Target, pyridoxamine 5'-phosphate oxidase from Burkholderiaceae: MQTIDETAGNESIFKDSPGNPITAVRAWFAHAIAQNASEPGVMALATVSADGVPSSRIIQVLEVRDEGFVFATHAHSPKGRDIAATGWASGVFYWRETKRQVIVTGKVTLLPEEESDSLWESRPHESHAMSTVSRQSAPLEDERALADEIELVGRSASLARPQGWVGYIVRPTVLEFWEFSPDRIYKRLRYENAAGAWSNQRLQP

Starting design, an 82-residue minibinder: MRRDDEGLTPAQRRRREELRRKLEELIKEVEEFIKENPISEEVIEYFEALADRIKKSKDGDYERQIWQVKLIFERIEDSAKR

Predicted structure:
């Protein structure tokens, strides 16, 4: 089976760049999945507090839409509070198996309640119990009691979405594609959105 | 019946079976779409690689598998627009 360089090099986004970078994102996601990349939808997401202090964590991207990347979390978590205060995030997908990165900078907005309900319904039932019981990022006082409560709540046939569990969308203003090259001229393509129009340029490594 | 009783409640077991059925239906939907549309061989190979891994997998991480199939299906749909 041929690897990344044969597929990417012949129909490479670096030589024939799509006008819409989301097309390139989907192509790279599909390739990562096909190559059995570990957790290909996981993004390291950085947010910034009202005081300008950055923090980061791993999030699972639930959907890739034309307008951006969808995830869900608790609005009262540190990342949720940062988003409410400053509205920006930066994230990175790194697929070590394909030696590729996608870097995102964008504004983060809250999804409508109906869409948050749909995201909730798409999550596994085991996730529902934990999300209902746990107060994300709060001190853990009694791990056994928490586990028991999650198990008990998880016996319910259906759990309603907690008000604080909400969907967000990262709307990129920058998308940058990075790919390893054995000649050390690493391939970089940066897209910027200005007034709803994408432009792109190659960058030096 | 020799079921592995992993400590799932009846509700949890029903949900797990529902997800497995949804995954199987989604895979069939992708297969039918490929038959009816001009999809590049490269993208078909992506789907086949994933489908083969799902078929061989015992662990039943159905939510992750559904997510992966949906993402590749979106790539397949992009291919059909060419």
């Amino acid at each position: 089976m041929q690897t990344i360089d044969e597929t990417a090099g012949n129909e490479s986004i670096f030589k024939d760049s799509p006008g819409n970078p989301i097309t390139a994102v989907r192509a790279w996601f599909a390739h990562a999945i096909a190559q059995n990349a570990s957790e290909p939808g996981v993004m390291a997401l950085a947010t910034v507090s009202a005081d300008g202090v950055p923090s980061s964590r791993i999030i699972q991207v639930l959907e890739v839409r034309d307008e951006g990347f969808v995830f869900a979390t608790h609005a009262h978590s540190p990342k949720g509070r940062d988003i409410a205060a400053t509205g920006w995030a930066s994230g990175v997908f790194y697929w070590r198996e394909t030696k590729r990165q996608v870097i995102v900078t964008g504004k983060v907005t809250l999804l409508p309640e109906e869409e948050s309900d749909s995201l909730w319904e798409s999550r596994p039932h085991e996730s529902h119990a934990m999300s209902t019981v746990s107060r994300q990022s709060a001190p853990l006082e009694d791990e056994r009691a928490l586990a028991d409560e999650i198990e008990l709540v998880g016996r319910s046939a259906s759990l309603a979405r907690p008000q604080g569990w909400v969907g967000y969308i990262v709307r990129p203003t920058v998308l940058e594609f990075w790919e390893f090259s054995p000649d050390r001229i690493y391939k970089r393509l940066r897209y910027e959105n200005a007034a709803g129009a994408w432009s792109n340029q190659r960058l030096q490594p | 019946m020799r079921r592995d009783d992993e400590g799932l409640t009846p509700a949890q077991r029903r949900r797990r079976e529902e997800l497995r059925r949804k995954l199987e239906e989604l895979i069939k939907e992708v297969e039918e779409f490929i038959k009816e549309n001009p999809i590049s061989e490269e993208v078909i190979e992506y789907f086949e690689a994933l489908a083969d891994r799902i078929k061989k997998s015992k662990d039943g991480d159905y939510e992750r598998q559904i997510w992966q199939v949906k993402l590749i299906f979106e790539r397949i749909e992009d291919s059909a627009k060419r």

The site centres on a target helix carrying R26, A27, F29, A30, H31, I33 and A34, flanked by N36, P40, G41 and the stretch from V61 to V64. The binder lays its second and third helices across this surface, while its first helix reaches a separate patch around target E121, R123 and P124. All structures and outcomes described here are computed, and none has been measured. Each mutant is built on the best design so far, called the reference, and compared with it. Mutations always name binder positions.

The first mutant is W67V/R75L, both in helix 3. W67 packs against target F29, P40, G41 and L62 and hydrogen-bonds to the backbone of V61 and L62, while R75 lies over target A27 and A30. Predicted affinity is far lower, and the starting design stays the reference. The mutant has no reliable pose from which to read contacts. Valine has neither the broad ring nor the NH donor of tryptophan, which makes W67V the likelier cause, although R75L may contribute.

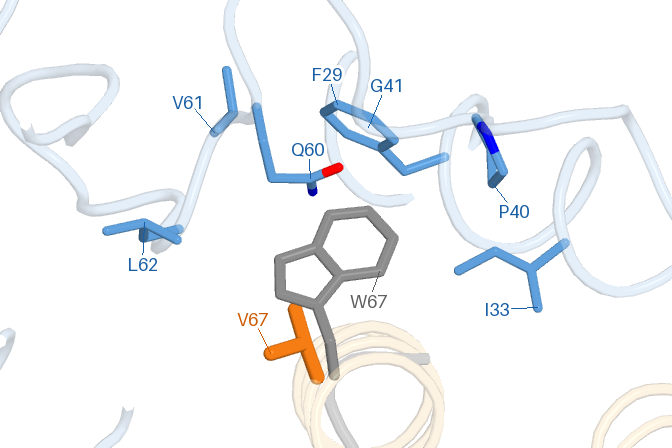
W67V near target F29, P40, G41, V61 and L62, with the old side chain in gray, the new one in orange and target residues in blue. In every panel, a dashed line is a polar contact in that particular model; the description keeps to bonds found in a majority of the models.

L71M/I72V changes two hydrophobic neighbours in helix 3. L71 touches target F29, I33 and V64, and I72 touches A30 and I33. The pair is predicted to improve binding and becomes the reference. M71 now rests on target I33 alone, and V72 keeps the partners that isoleucine had, so the contacts do not explain the gain. A flexible methionine beside a smaller valine may settle more easily around I33, but neither mutation can be credited separately.

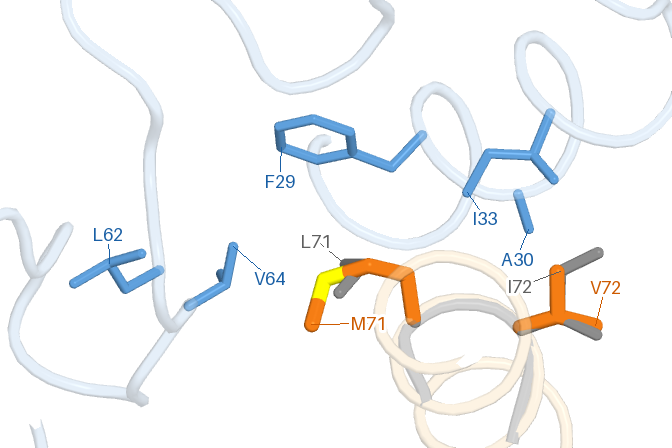
L71M and I72V with target F29, A30, I33, L62 and V64.

In M71A/D78Y, the residues replaced are the methionine on target I33 and an aspartate that forms a salt bridge with target R26. This is predicted to diminish binding sharply, and the mutant is set aside. No dependable complex emerges. Alanine probably leaves a gap beside I33, and tyrosine puts a bulky neutral ring where a negative charge met the arginine. Either could be responsible.

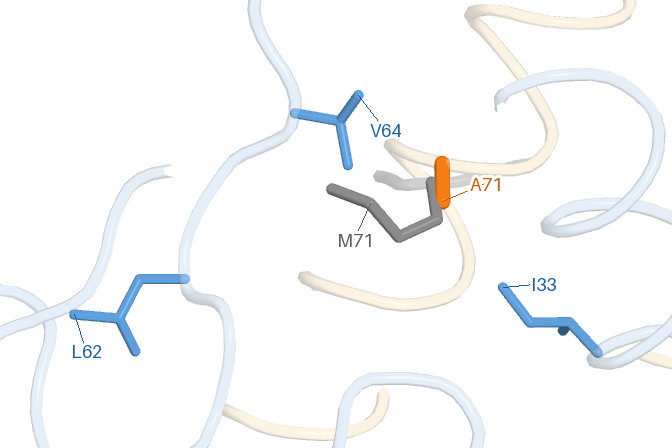
M71A beside target I33, L62 and V64.

Next comes R53I/E63A. R53, in helix 2, hydrogen-bonds to the backbone of target I33 and A34 and both bonds to and packs against N36. Binder E63, in helix 3, leans on target P124. Predicted affinity is lower, so the reference stands. The binder shifts: I53 only grazes target I33, while A63 touches L62 and makes a backbone hydrogen bond with S122. Binder Q12 picks up target E121 and L159, but L50 and M71 leave target I33, and W67 leaves P40. The new contacts apparently do not compensate for the loosened hydrophobic centre.

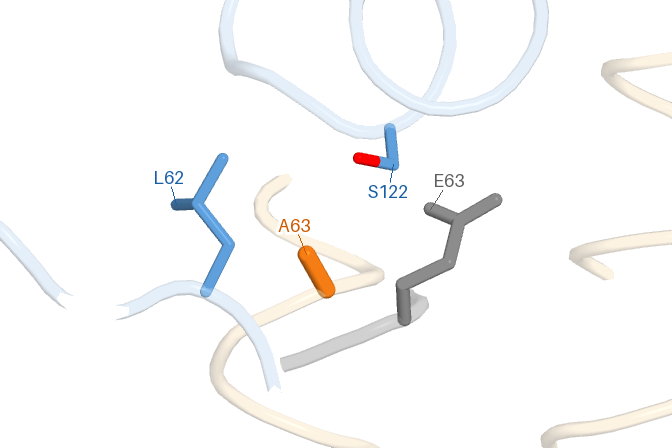
E63A with target L62 and S122.

R15H/Y46R pairs a helix 1 position, which has no stable target contact in the current reference, with the helix 2 tyrosine that covers target A30, H31 and A34. The combination is predicted to impair binding severely and is dropped. H15 packs against target P124 and H125 and hydrogen-bonds to the backbone of R123 and H125, and binder E63 gains a salt bridge with R123. R46, however, leaves the target helix and merely brushes I4. Losing the aromatic cover over the two alanines plausibly outweighs these additions.

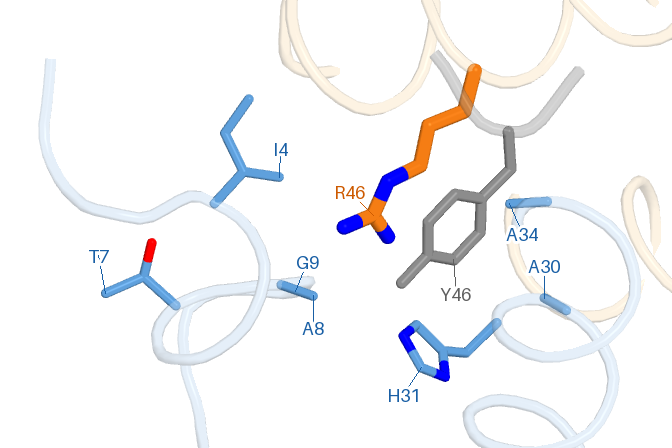
Y46R among target I4, A30, H31 and A34.

L50E/R64Q replaces a helix 2 leucine that packs against target I33 and a helix 3 arginine with no consistent partner on the target. Predicted affinity falls steeply, and the reference is unchanged. The binder cannot be placed with any certainty. A carboxylate pressed against isoleucine would give up water without finding a polar partner, so L50E is a reasonable suspect, though the effect of R64Q is not separated from it.

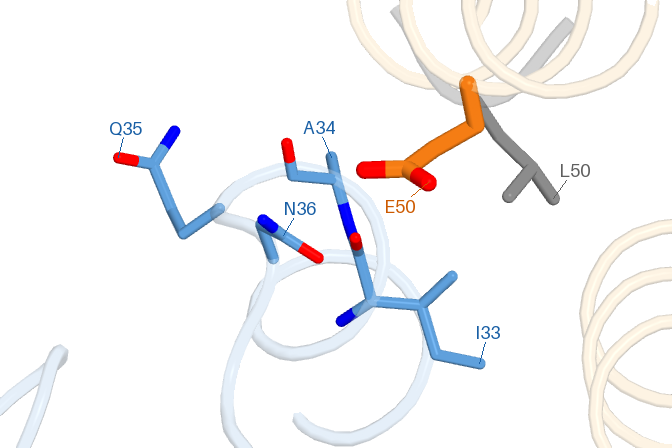
L50E next to target I33, A34, Q35 and N36.

R53I now appears alone, replacing the arginine that bonds to target N36 and the backbone of I33 and A34. It is predicted to diminish binding and is not kept. I53 still packs against N36, and binder A49 gains contact with target A34, but the hydrogen bonds are gone. Backbone carbonyls at the end of a helix are good acceptors, and an isoleucine side chain has nothing to donate to them. This mutation is therefore costly even without E63A.

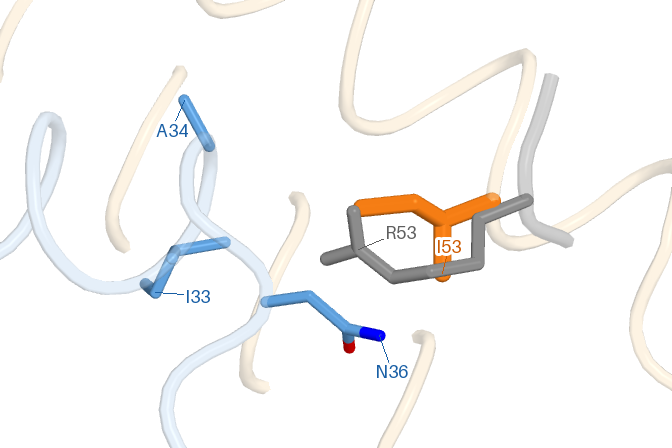
R53I with target I33, A34 and N36.

The following mutant is R15K/W67L. R15 has no lasting target contact here, whereas W67 spans target F29, I33, P40, G41 and L62 and hydrogen-bonds to the backbone of V61. Predicted affinity is lower than for the reference, which is retained. The pose moves, with K15 against target H125 and L67 reaching only Q60 and L62. Leucine preserves hydrophobic character, but it seems too small to fill the tryptophan's space and cannot make its hydrogen bond.

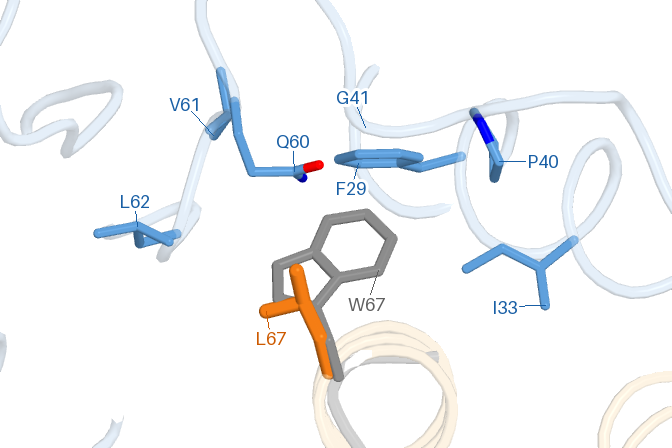
W67L surrounded by target F29, I33, P40, G41, Q60, V61 and L62.

Y46I/R53T places two beta-branched residues in helix 2, replacing the ring over target A30, H31 and A34 and the arginine bonded to I33, A34 and N36. The mutant is predicted to impair binding heavily and is discarded. Its position on the target is unresolved. Both new side chains are shorter and less favourable in a helix, so helix 2 may lose reach and stability together.

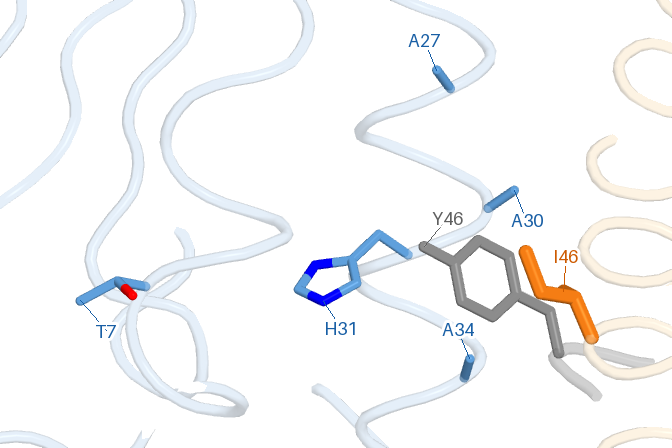
Y46I near target A27, A30, H31 and A34.

R53W/R64Q again exchanges the arginine at target I33, A34 and N36, along with the arginine at 64 that lacks a regular target contact. Here the predicted affinity is much lower, and neither mutation is carried forward. There is no trustworthy pose. A rigid indole probably cannot reproduce the hydrogen bonds of a flexible arginine. R64Q is also present in the earlier L50E mutant, however, so a role for R64, perhaps within the binder itself, remains possible.

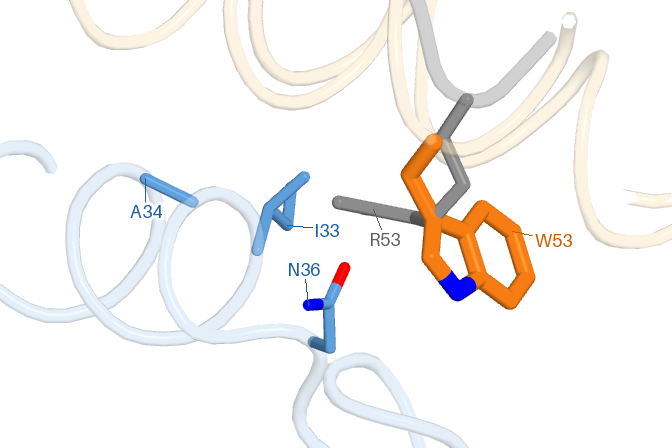
R53W beside target I33, A34 and N36.

Y46W enlarges the ring that lies on target A30, H31 and A34. Predicted binding is essentially unchanged, and the reference keeps its tyrosine. W46 covers the same residues, and binder R75 adds a contact with target R26. The small alanines seem to offer a flat surface that either aromatic ring can occupy.

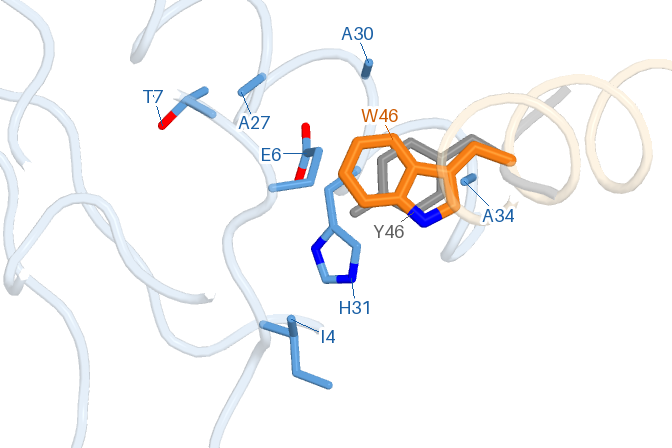
Y46W with target I4, A27, A30, H31 and A34.

E74L puts leucine in place of a helix 3 glutamate that forms a salt bridge with target R26. It is predicted to boost binding greatly and becomes the reference. L74 packs against R26, and because this is a single mutation, the gain belongs to it. Arginine has a hydrocarbon stem as well as a charged tip. With binder D78 available to meet the charge, a second acid may cost more in desolvation than it returns, while leucine can bury the stem.

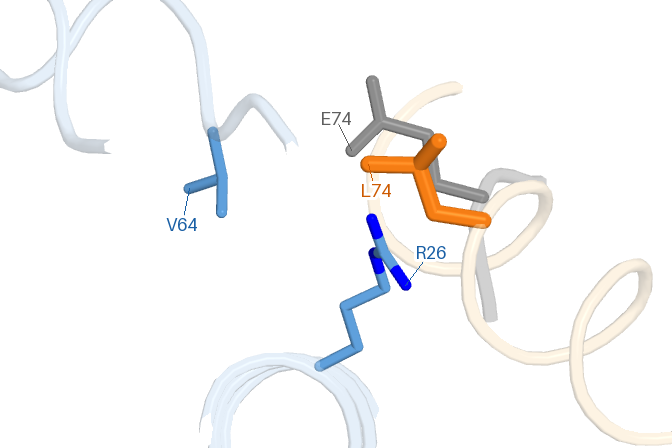
E74L with target R26 and V64.

Y46W returns on the new reference, where the tyrosine touches target I4 as well as A30, H31 and A34. Predicted affinity again stays about level, and the mutation is not adopted. W46 holds the helix contacts but not I4, and binder Q12 gains a hydrogen bond to the backbone of target G154. The larger ring appears tolerated in both backgrounds without offering an advantage.

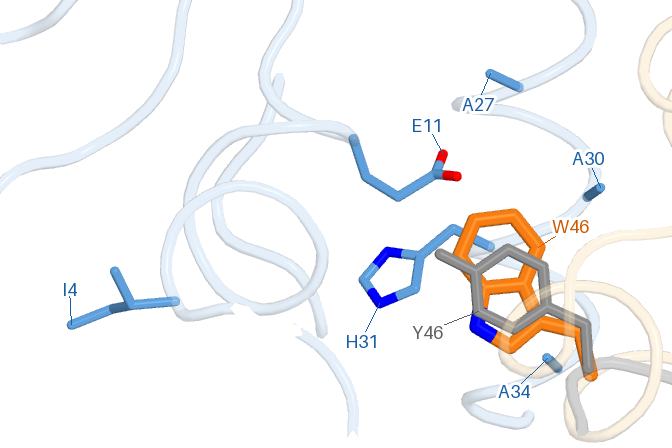
Y46W among target I4, E11, A27, A30, H31 and A34.

Q12G/L19F alters two helix 1 residues, neither of which is in steady contact with the target. Predicted affinity is higher, and this mutant takes over as the reference. F19 packs against target S122, R123 and P124, while G12 lies lightly against H125 and E126. Binder A11 gains packing on target H125 and R15 on P124 and H125, although Y46 loses target I4. The ring may reach a surface that leucine cannot, and glycine may let the helix approach more closely. Their separate shares are unknown.

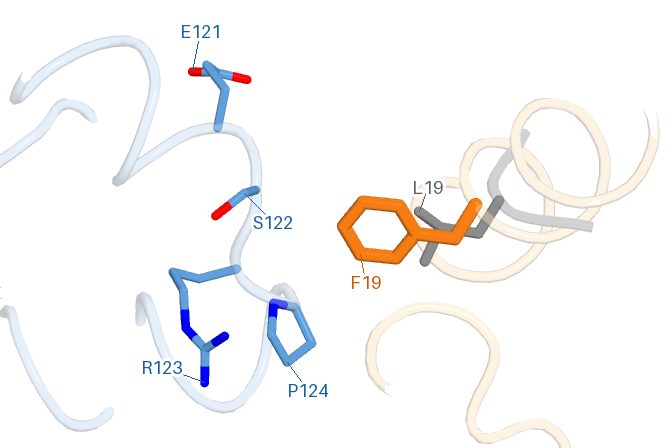
L19F with target E121, S122, R123 and P124.

R14A/R15K is also in helix 1. R14 only skims target A157. R15 now forms a salt bridge with target E121, hydrogen-bonds to the backbone of E121 and R123, and packs against P124 and H125. The pair is predicted to leave binding about the same, so the reference holds. A14 has no persistent contact, K15 keeps just the backbone bond to E121, and binder M1 touches target R155. The extra contacts of R15 seem to matter less than their extent suggests, unless other changes offset their loss.

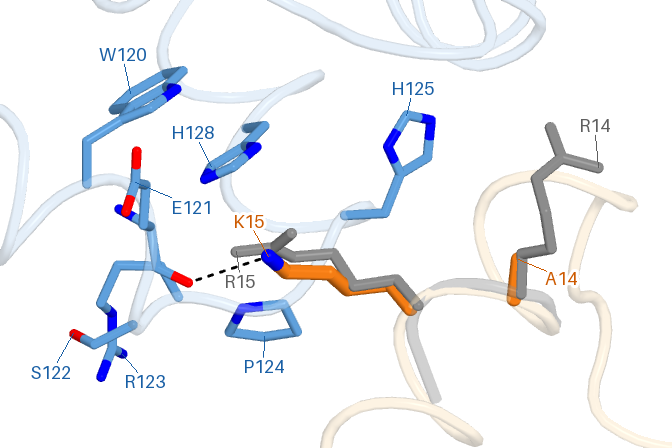
R15K and R14A near target E121, R123, P124 and H125.

R53A trims to a methyl group the side chain that bonds to target N36 and the backbone of I33 and A34. The mutation is predicted to impair binding and is left out. A53 makes no stable contact with the target, and a new contact between binder E42 and target N10 does not make up the difference. Since small, helix-friendly alanine is unfavourable just as isoleucine is, the missing arginine interactions are a likelier explanation than crowding.

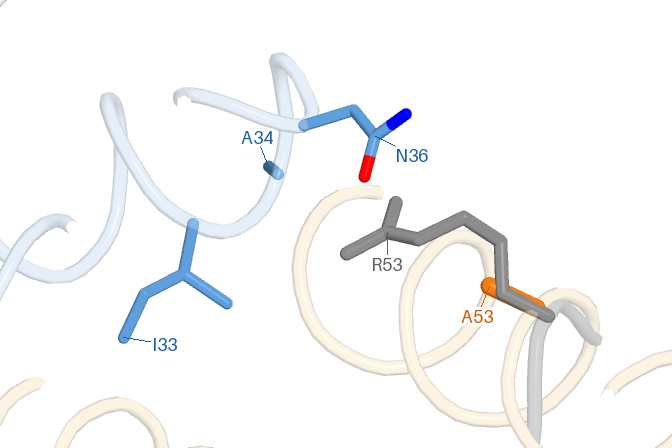
R53A with target I33, A34 and N36.

The best design overall carries Q12G/L19F/L71M/I72V/E74L. Its modelled interface is confident, and its predicted affinity is far higher than that of the starting design.

Final design: MRRDDEGLTPAGRRRREEFRRKLEELIKEVEEFIKENPISEEVIEYFEALADRIKKSKDGDYERQIWQVKMVFLRIEDSAKR

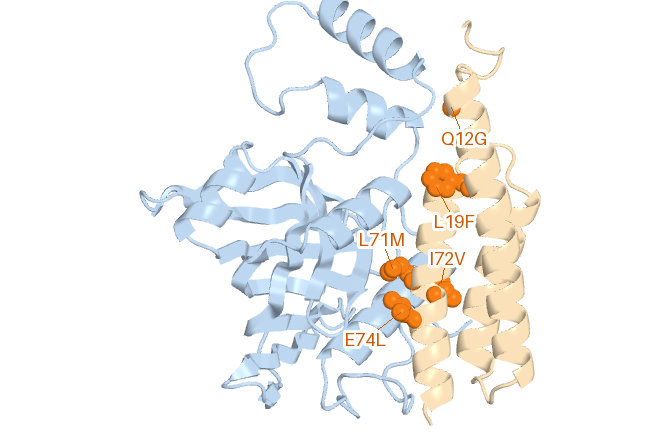
The final complex, with the target in pale blue, the binder in pale orange and the side chains that differ from the start as orange spheres.

Against this target, the predictions favor a hydrophobic centre around target I33, formed by binder L50, M71 and V72, with W67 reaching between target F29, P40 and L62 and bonding to the nearby backbone. Position 46 suits an aromatic ring, tyrosine or tryptophan, over target A30, H31 and A34. The clearest single-mutation evidence supports arginine at 53, to donate hydrogen bonds at the end of the target helix, and leucine at 74, to pack against target R26 while D78 supplies the counter-charge. On helix 1, glycine at 12 together with phenylalanine at 19 is favored against target S122 to E126, and position 15 appears to accept arginine or lysine.

The predictions argue against replacing R53 with a nonpolar residue. They also disfavor shrinking W67 or M71, putting a charge at 46 or 50, and giving up the acid at 78, though these cautions rest on paired mutations and are less certain.